# Reshaping a nanobody interface with DevS

The target is the GAF domain of the oxygen sensor histidine kinase DevS/DosS from Mycobacterium tuberculosis.

Target sequence: DLEATLRAIVHSATSLVDARYGAMEVHDRQHRVLHFVYEGIDEETVRRIGHLPKGLGVIGLLIEDPKPLRLDDVSAHPASIGFPPYHPPMRTFLGVPVRVRDESFGTLYLTDKTNGQPFSDDDEVLVQALAAAAGIAV

Starting nanobody, numbered sequentially along the chain: QWQLVESGGGLVQAGGSLRLSCTASGFTISKSHVGWYRQTAGNEREWVAFIYVKGKTYYADSVKGRFTISRDNAKNTVYLQMNSLKPEDTAVYYCATEPPDRRGRVSWGQGTPVTVSS

A model of the two together, with the target as the first chain:
Amino acid sequence: DLEATLRAIVHSATSLVDARYGAMEVHDRQHRVLHFVYEGIDEETVRRIGHLPKGLGVIGLLIEDPKPLRLDDVSAHPASIGFPPYHPPMRTFLGVPVRVRDESFGTLYLTDKTNGQPFSDDDEVLVQALAAAAGIAV
Amino acid sequence: QWQLVESGGGLVQAGGSLRLSCTASGFTISKSHVGWYRQTAGNEREWVAFIYVKGKTYYADSVKGRFTISRDNAKNTVYLQMNSLKPEDTAVYYCATEPPDRRGRVSWGQGTPVTVSS
């Protein structure tokens, strides 16, 4: 079951990099969401996130320029200005594209490393490997 | 060291036009997304417009149809063409981006003041 596999990948990423929240979105070529799996976020927050403009905010940056994005403070990034607050508030962020044959079809992202430290280079490498596994499964 | 420098602000009558420039030094603007923002005294910065690396653009509802963001890679510059200006567009305008390594470091310029008189 693909969604079960994607959920396991999000769980592994969240656990291994010690993040409070994790999510993965997979979309088609028209950017319609095919799968959205998450951990650590309640249903109300997920519903609010689902109404955000897809091309805006820090997630929009990851979608529109699909390269790893690692932030020590989301609120300080210019791309976050003017967009609805994330709930719960997010400080640290690590997001990477999910690629199928070198084309981005989704994003995997983690927020709020629980020890309060920035996500590391090693965290980024690990999460990129997990995103590659997700791309193979899709 | 990399920098962004805003220019082109000034005093203009309502209904008039201005073109703001955001020139990058120390990095290549075509490899970075760029946003325009504005701020009035005592208020938080407000997002105005955004251009992504591949050229896709977005606008705040308050400026949609009146402002156009564009990029000239040969001049390492992003422009904001502001038409049909209103007194509520009065603000200091800033451009901002992050370095291509995407480490999240903010790069703000000094800003360029725009005053729209009624």

All structures and binding outcomes here are computed predictions, not measurements.

## CDR2 along target residues 55 to 65

The first round tries Val53→Ile, and the variant is predicted to bind about as well as the start. Val53 rests against target Asp65, whereas the larger isoleucine only grazes it, so the extra carbon seems to add little. The starting sequence remains the working design, the best so far and the basis for the next substitution.

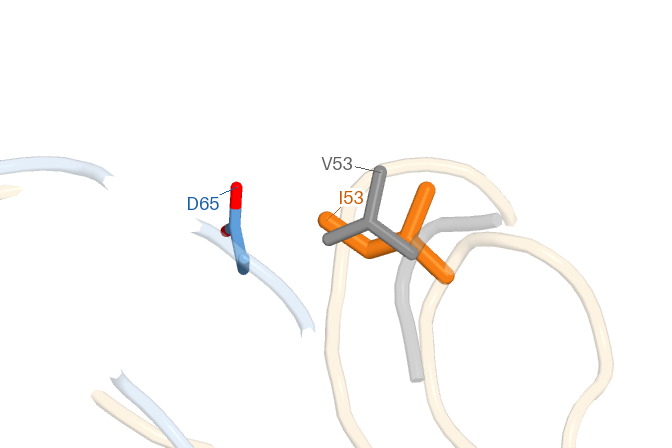
Val53→Ile beside target Asp65, with the old side chain gray, the new one orange and the target blue. In every panel, a dashed line is a polar contact in that particular model; some don't hold up in repeat predictions, and the text doesn't count them.

Computationally, the binder carrying Tyr58→Ser compares very unfavorably with the working design. The tyrosine lies against target Gly55 and Leu56 and hydrogen bonds to Glu64. With serine, no reliable binding arrangement emerges, plausibly because so short a side chain cannot cover that loop. Tyr58 stays.

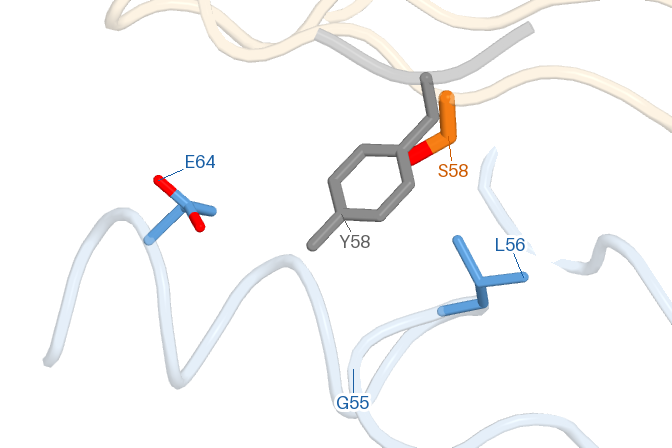
Tyr58→Ser with target Gly55, Leu56 and Glu64.

## CDR3 and its surroundings

Val106→Leu sends predicted binding sharply down. Valine touches target Pro78, while the leucine variant cannot be placed with confidence. Both residues are hydrophobic, which suggests a problem of size or shape, and valine is retained.

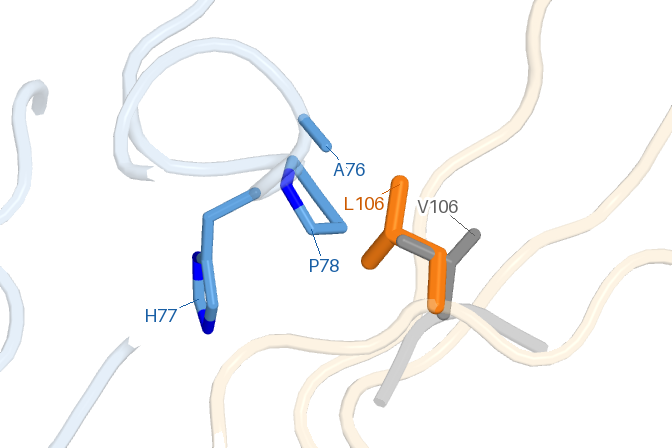
Val106→Leu with target Ala76, His77 and Pro78.

The Arg103→Trp variant is expected to bind far worse and is dropped. Arginine forms salt bridges with target Asp121 and Glu124, which a bulky, neutral indole cannot reproduce. That loss may explain why the variant's position on the target becomes uncertain.

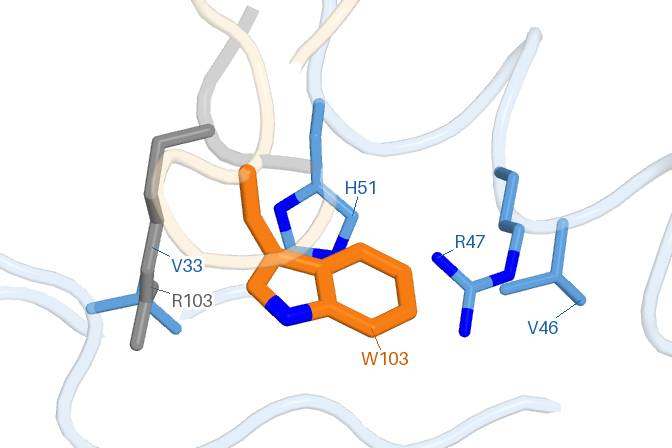
Arg103→Trp, with the old binder laid onto the new pose, near target Val33, Val46, Arg47 and His51.

The next round combines Val53→Lys and Tyr58→Asn in CDR2 with Glu98→Phe and Gly104→Val in CDR3. In the computation, this binder compares unfavorably with the working design and is set aside. It gives up the Tyr58 ring and the glutamate that hydrogen bonds to target His77, and adds bulk where glycine skims target Arg70, Leu71 and His77. No dependable complex results, and no single substitution can be blamed.

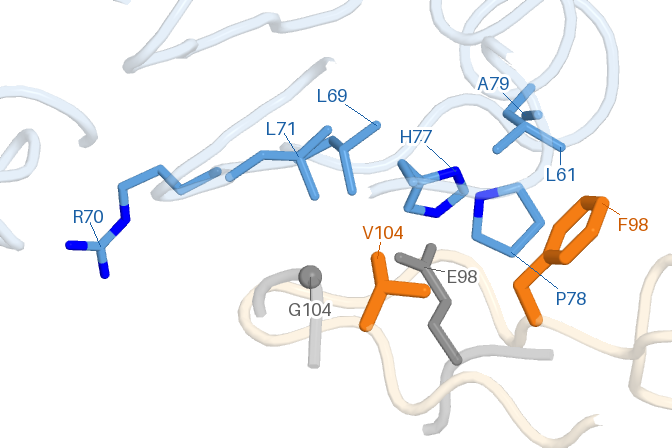
Glu98→Phe and Gly104→Val among target Leu61, Leu69, Arg70, Leu71 and His77.

Pro100→Ser in CDR3 takes predicted binding far above that of the working design. Proline has no lasting target contact, but serine hydrogen bonds to target Asp65 and Lys67, and its backbone also bonds to Lys67. Serine offers a hydroxyl, a backbone NH and more flexibility, which probably help it meet this polar loop. Binder Arg102 loses its hold on those residues, while binder His33 gains contact with Asp65 and binder Phe50 with target Leu61. Ser100 joins the working design.

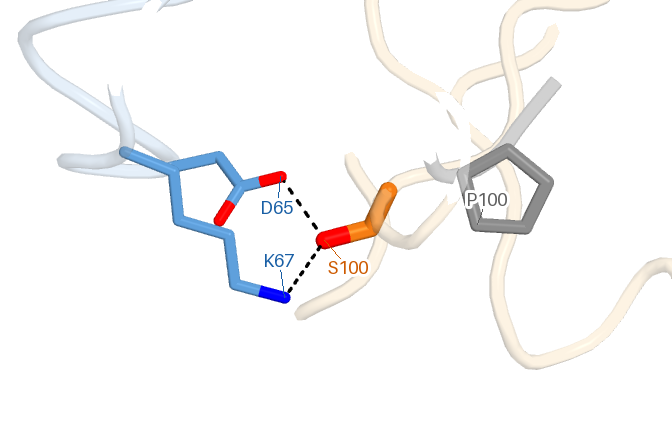
Pro100→Ser with target Asp65 and Lys67.

## The CDRs around target Leu61, Glu64 and His77

The Lys54→Arg variant, altered in CDR2, is predicted to bind about as well. Lysine just brushes target Glu64, and arginine leans on target Pro66. Contacts of binder Trp47 with target Phe83 and binder Phe50 with target Leu61 disappear, perhaps offsetting the gain. Lysine stays.

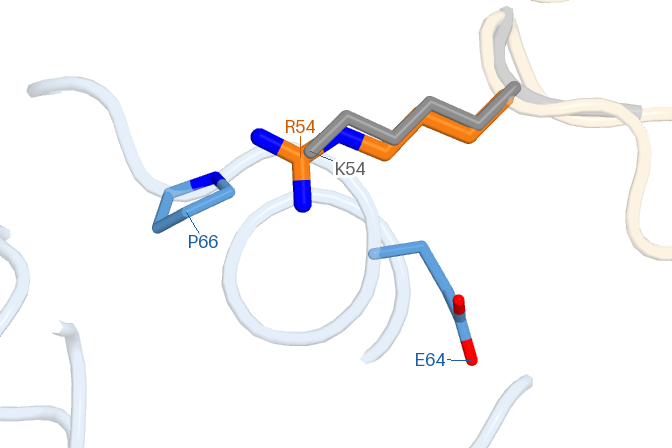
Lys54→Arg with target Glu64 and Pro66.

A binder carrying His33→Phe in CDR1, Val53→Ile in CDR2, and Glu98→Asp and Pro99→Val in CDR3 compares favorably with the working design in computed binding. His33 touches target Leu61 and hydrogen bonds to Asp65. Phe33 instead covers target Leu61, Pro78 and Ala79, a nonpolar patch well suited to a phenyl ring. Ile53 adds contact with target Glu64, Asp98 touches target His77 without the former hydrogen bond, and Val99, like the proline, makes no stable contact.

The whole binder also shifts, and its Lys56 loses a salt bridge with target Glu64. The gain belongs to the combination, and all four substitutions are carried forward.

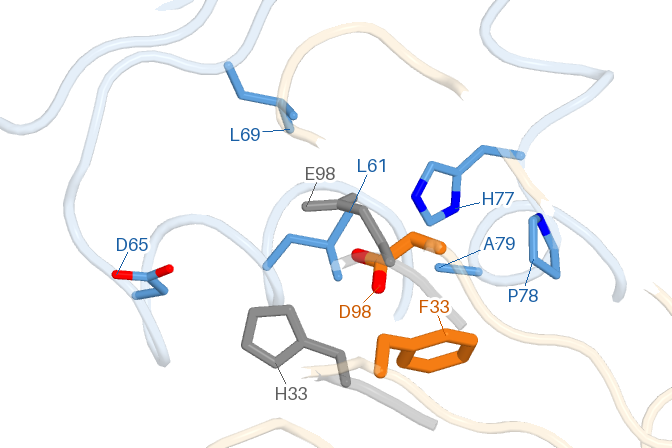
His33→Phe and Glu98→Asp with target Leu61, Asp65, Leu69, His77, Pro78 and Ala79.

Arg102→Val in CDR3 leaves predicted binding slightly down. Arginine forms a salt bridge with target Asp65, hydrogen bonds to the target backbone at Asp65, Lys67, Pro68 and Arg70, and lies against Leu69. Valine maintains none of this. The penalty is surprisingly small, possibly because binder Phe50, Tyr52 and Tyr58 pick up other contacts. Arg102 is kept.

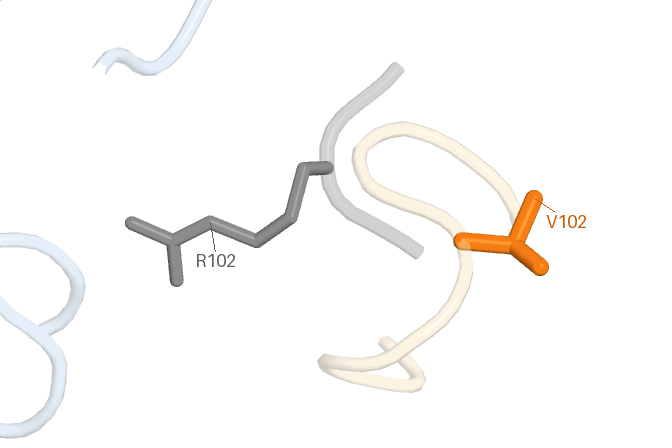
Arg102→Val, with the old binder laid onto the new pose and no target residue near enough to draw.

The variant combining Phe33→Arg, Ile53→Asn, Lys54→Arg and Val106→Ile, spread over all three CDRs, is expected to bind far worse and is discarded. It has no well-defined placement on the target. Putting a charge where Phe33 meets the nonpolar patch is one plausible cause, but altered packing at target Glu64, Asp65, His77 or Pro78 could also contribute.

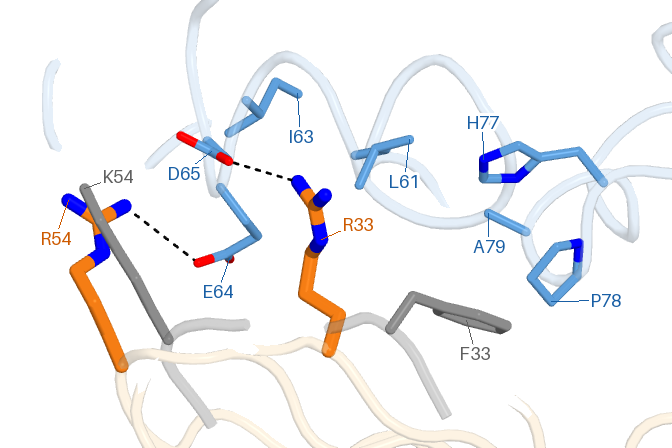
Phe33→Arg and Lys54→Arg near target Leu61, Glu64, Asp65, Pro78 and Ala79.

Computationally, the binder with Lys56→Thr in CDR2 compares slightly favorably with the working design. Lysine by now hardly reaches target Glu64, whereas threonine hydrogen bonds to it. A short hydroxyl side chain may suit this spacing better than a long, flexible amine. Although binder Tyr58 loses a hydrogen bond to the backbone of target Gly55, Thr56 is adopted.

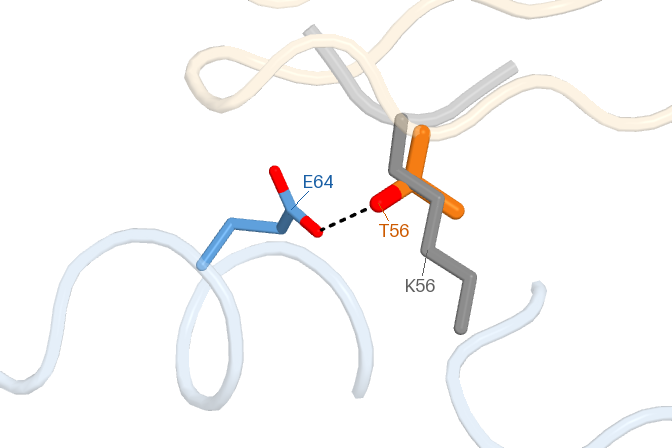
Lys56→Thr beside target Glu64.

Asp98→Tyr in CDR3 brings predicted binding down. Aspartate touches target His77, and tyrosine reaches Leu61 and Leu69 as well. However, binder Tyr37 parts from target Ile81, binder Phe50 trades target Phe83 for Ile81, and binder Arg102 loses its bond to the target Asp65 backbone. The ring appears to fit at the expense of the wider interface, and Asp98 remains.

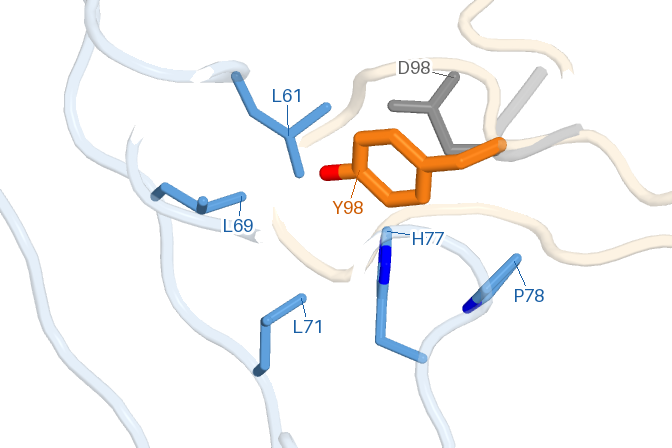
Asp98→Tyr with target Leu61, Leu69, Leu71, His77 and Pro78.

Tried on the current working design, Lys54→Arg is again predicted to bind about as well. Either residue rests against target Glu64 and bonds to it through the binder backbone, an interaction that needs no particular side chain. Arginine adds a hydrogen bond to the Glu64 backbone, but binder Arg103 loses its bond to target Arg70. The substitution is not kept.

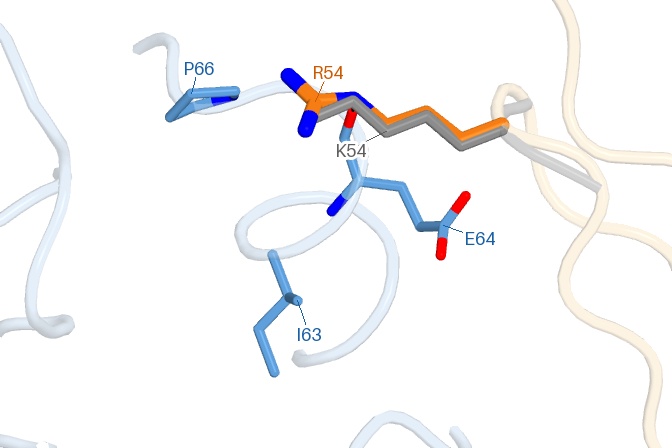
Lys54→Arg with target Ile63, Glu64 and Pro66.

The binder carrying Phe33→His in CDR1 with Tyr52→Gly, Thr56→Lys and Tyr58→Phe in CDR2 compares very unfavorably in modelled binding, and no trustworthy complex emerges. Glycine removes the ring lying over target Gly60, Leu61 and Glu64. The other changes replace the residues that cover the nonpolar patch, bond to target Glu64 and bond to the backbone of target Lys54. Their effects cannot be separated, and none is retained.

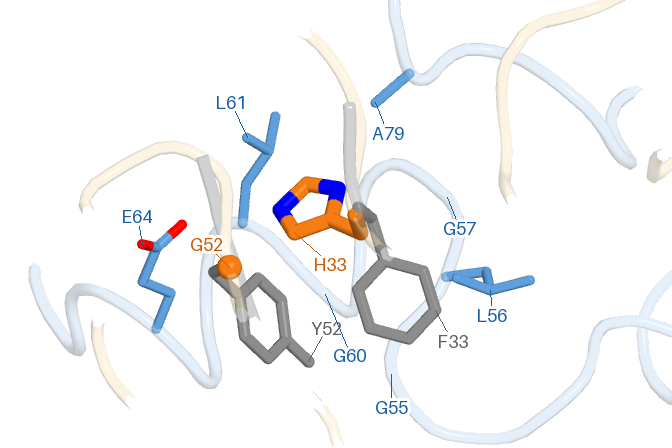
Phe33→His and Tyr52→Gly, with the old binder laid onto the new pose, near target Gly57, Gly60, Leu61, Glu64 and Ala79.

Phe33→His alone drives predicted binding steeply down. Without the phenyl ring on target Leu61, Pro78 and Ala79, the binder's placement becomes doubtful. Histidine is tolerated in the earlier designs, so the need for phenylalanine probably depends on the shifted pose and the other substitutions now present. Phe33 stays.

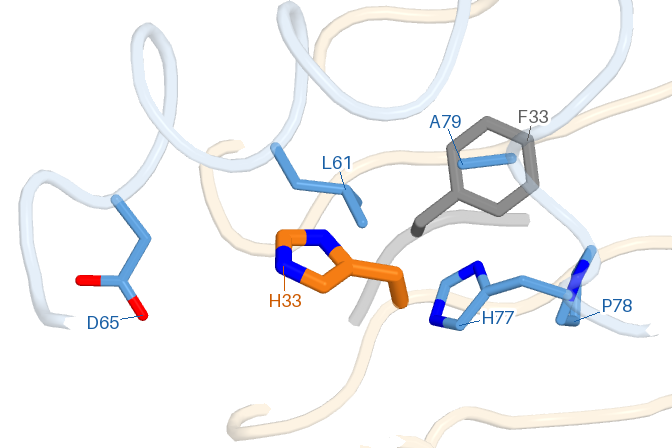
Phe33→His with target Leu61, Asp65, His77, Pro78 and Ala79.

## Contacts near target Arg70 and Leu56

The Arg103→Tyr variant, altered in CDR3, is expected to bind worse. Despite sitting near the like charge of target Arg70, the binder's arginine bonds to that residue's backbone and forms a salt bridge with target Asp72. Tyrosine hydrogen bonds to Arg70 and touches target Leu71 but cannot form a salt bridge. Together with the tryptophan result, this suggests that positive charge is more useful here than aromatic surface. Arg103 is retained.

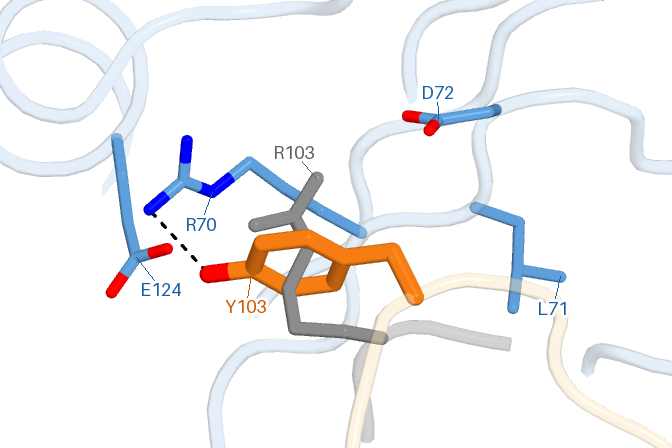
Arg103→Tyr with target Arg70, Leu71, Asp72 and Glu124.

Computationally, the binder with Tyr58→Asn in CDR2 falls far behind the working design and is not kept. Tyrosine spans target Pro53, Gly55 and Leu56 and bonds to the backbone of target Lys54. Asparagine reaches only Leu56, and binder Phe50 also loses contact with target Leu56 and Phe83. As with serine, a small polar group seems unable to replace the broad ring.

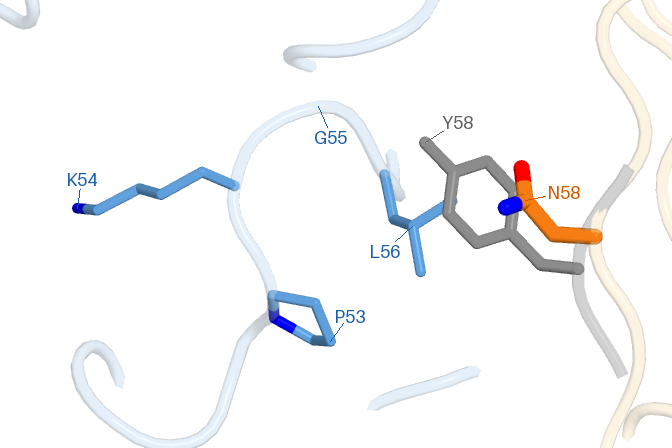
Tyr58→Asn with target Pro53, Lys54, Gly55 and Leu56.

## The interface as a whole

The best design carries His33→Phe, Val53→Ile, Lys56→Thr, Glu98→Asp, Pro99→Val and Pro100→Ser. It is predicted to bind far better than the start, with a confidently modelled interface.

Final sequence: QWQLVESGGGLVQAGGSLRLSCTASGFTISKSFVGWYRQTAGNEREWVAFIYIKGTTYYADSVKGRFTISRDNAKNTVYLQMNSLKPEDTAVYYCATDVSDRRGRVSWGQGTPVTVSS

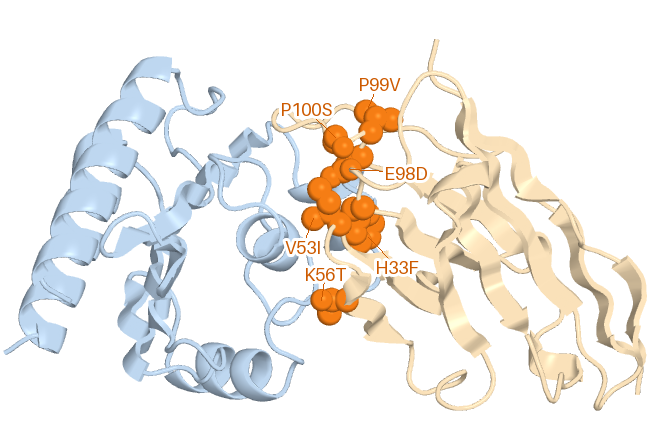
The final complex, with the target pale blue, the binder pale orange and the side chains that differ from the start as orange spheres.

The predictions favor a binder that covers the target's nonpolar surfaces with aromatic rings: Phe33 on target Leu61, Pro78 and Ala79, and Tyr58 along target Pro53 to Leu56. Binder Tyr37, Trp47, Phe50, Tyr52 and Trp108 extend this surface, though none is tested alone. Beside target Pro78, the compact Val106 is preferred.

Among polar residues, the predictions favor Arg103 within reach of target acids, with smaller benefits from Arg102 along the target's Asp65 loop and Thr56 at target Glu64. Serine at binder position 100 gives a large gain over proline, although its initial hydrogen bonds are not among the final contacts. Conservative swaps at binder positions 53 and 54 make little difference alone.

The binder substitutions to avoid are small polar residues at 58, aromatics at 103, leucine at 106, tyrosine at 98 and, in the final setting, a return to histidine at 33.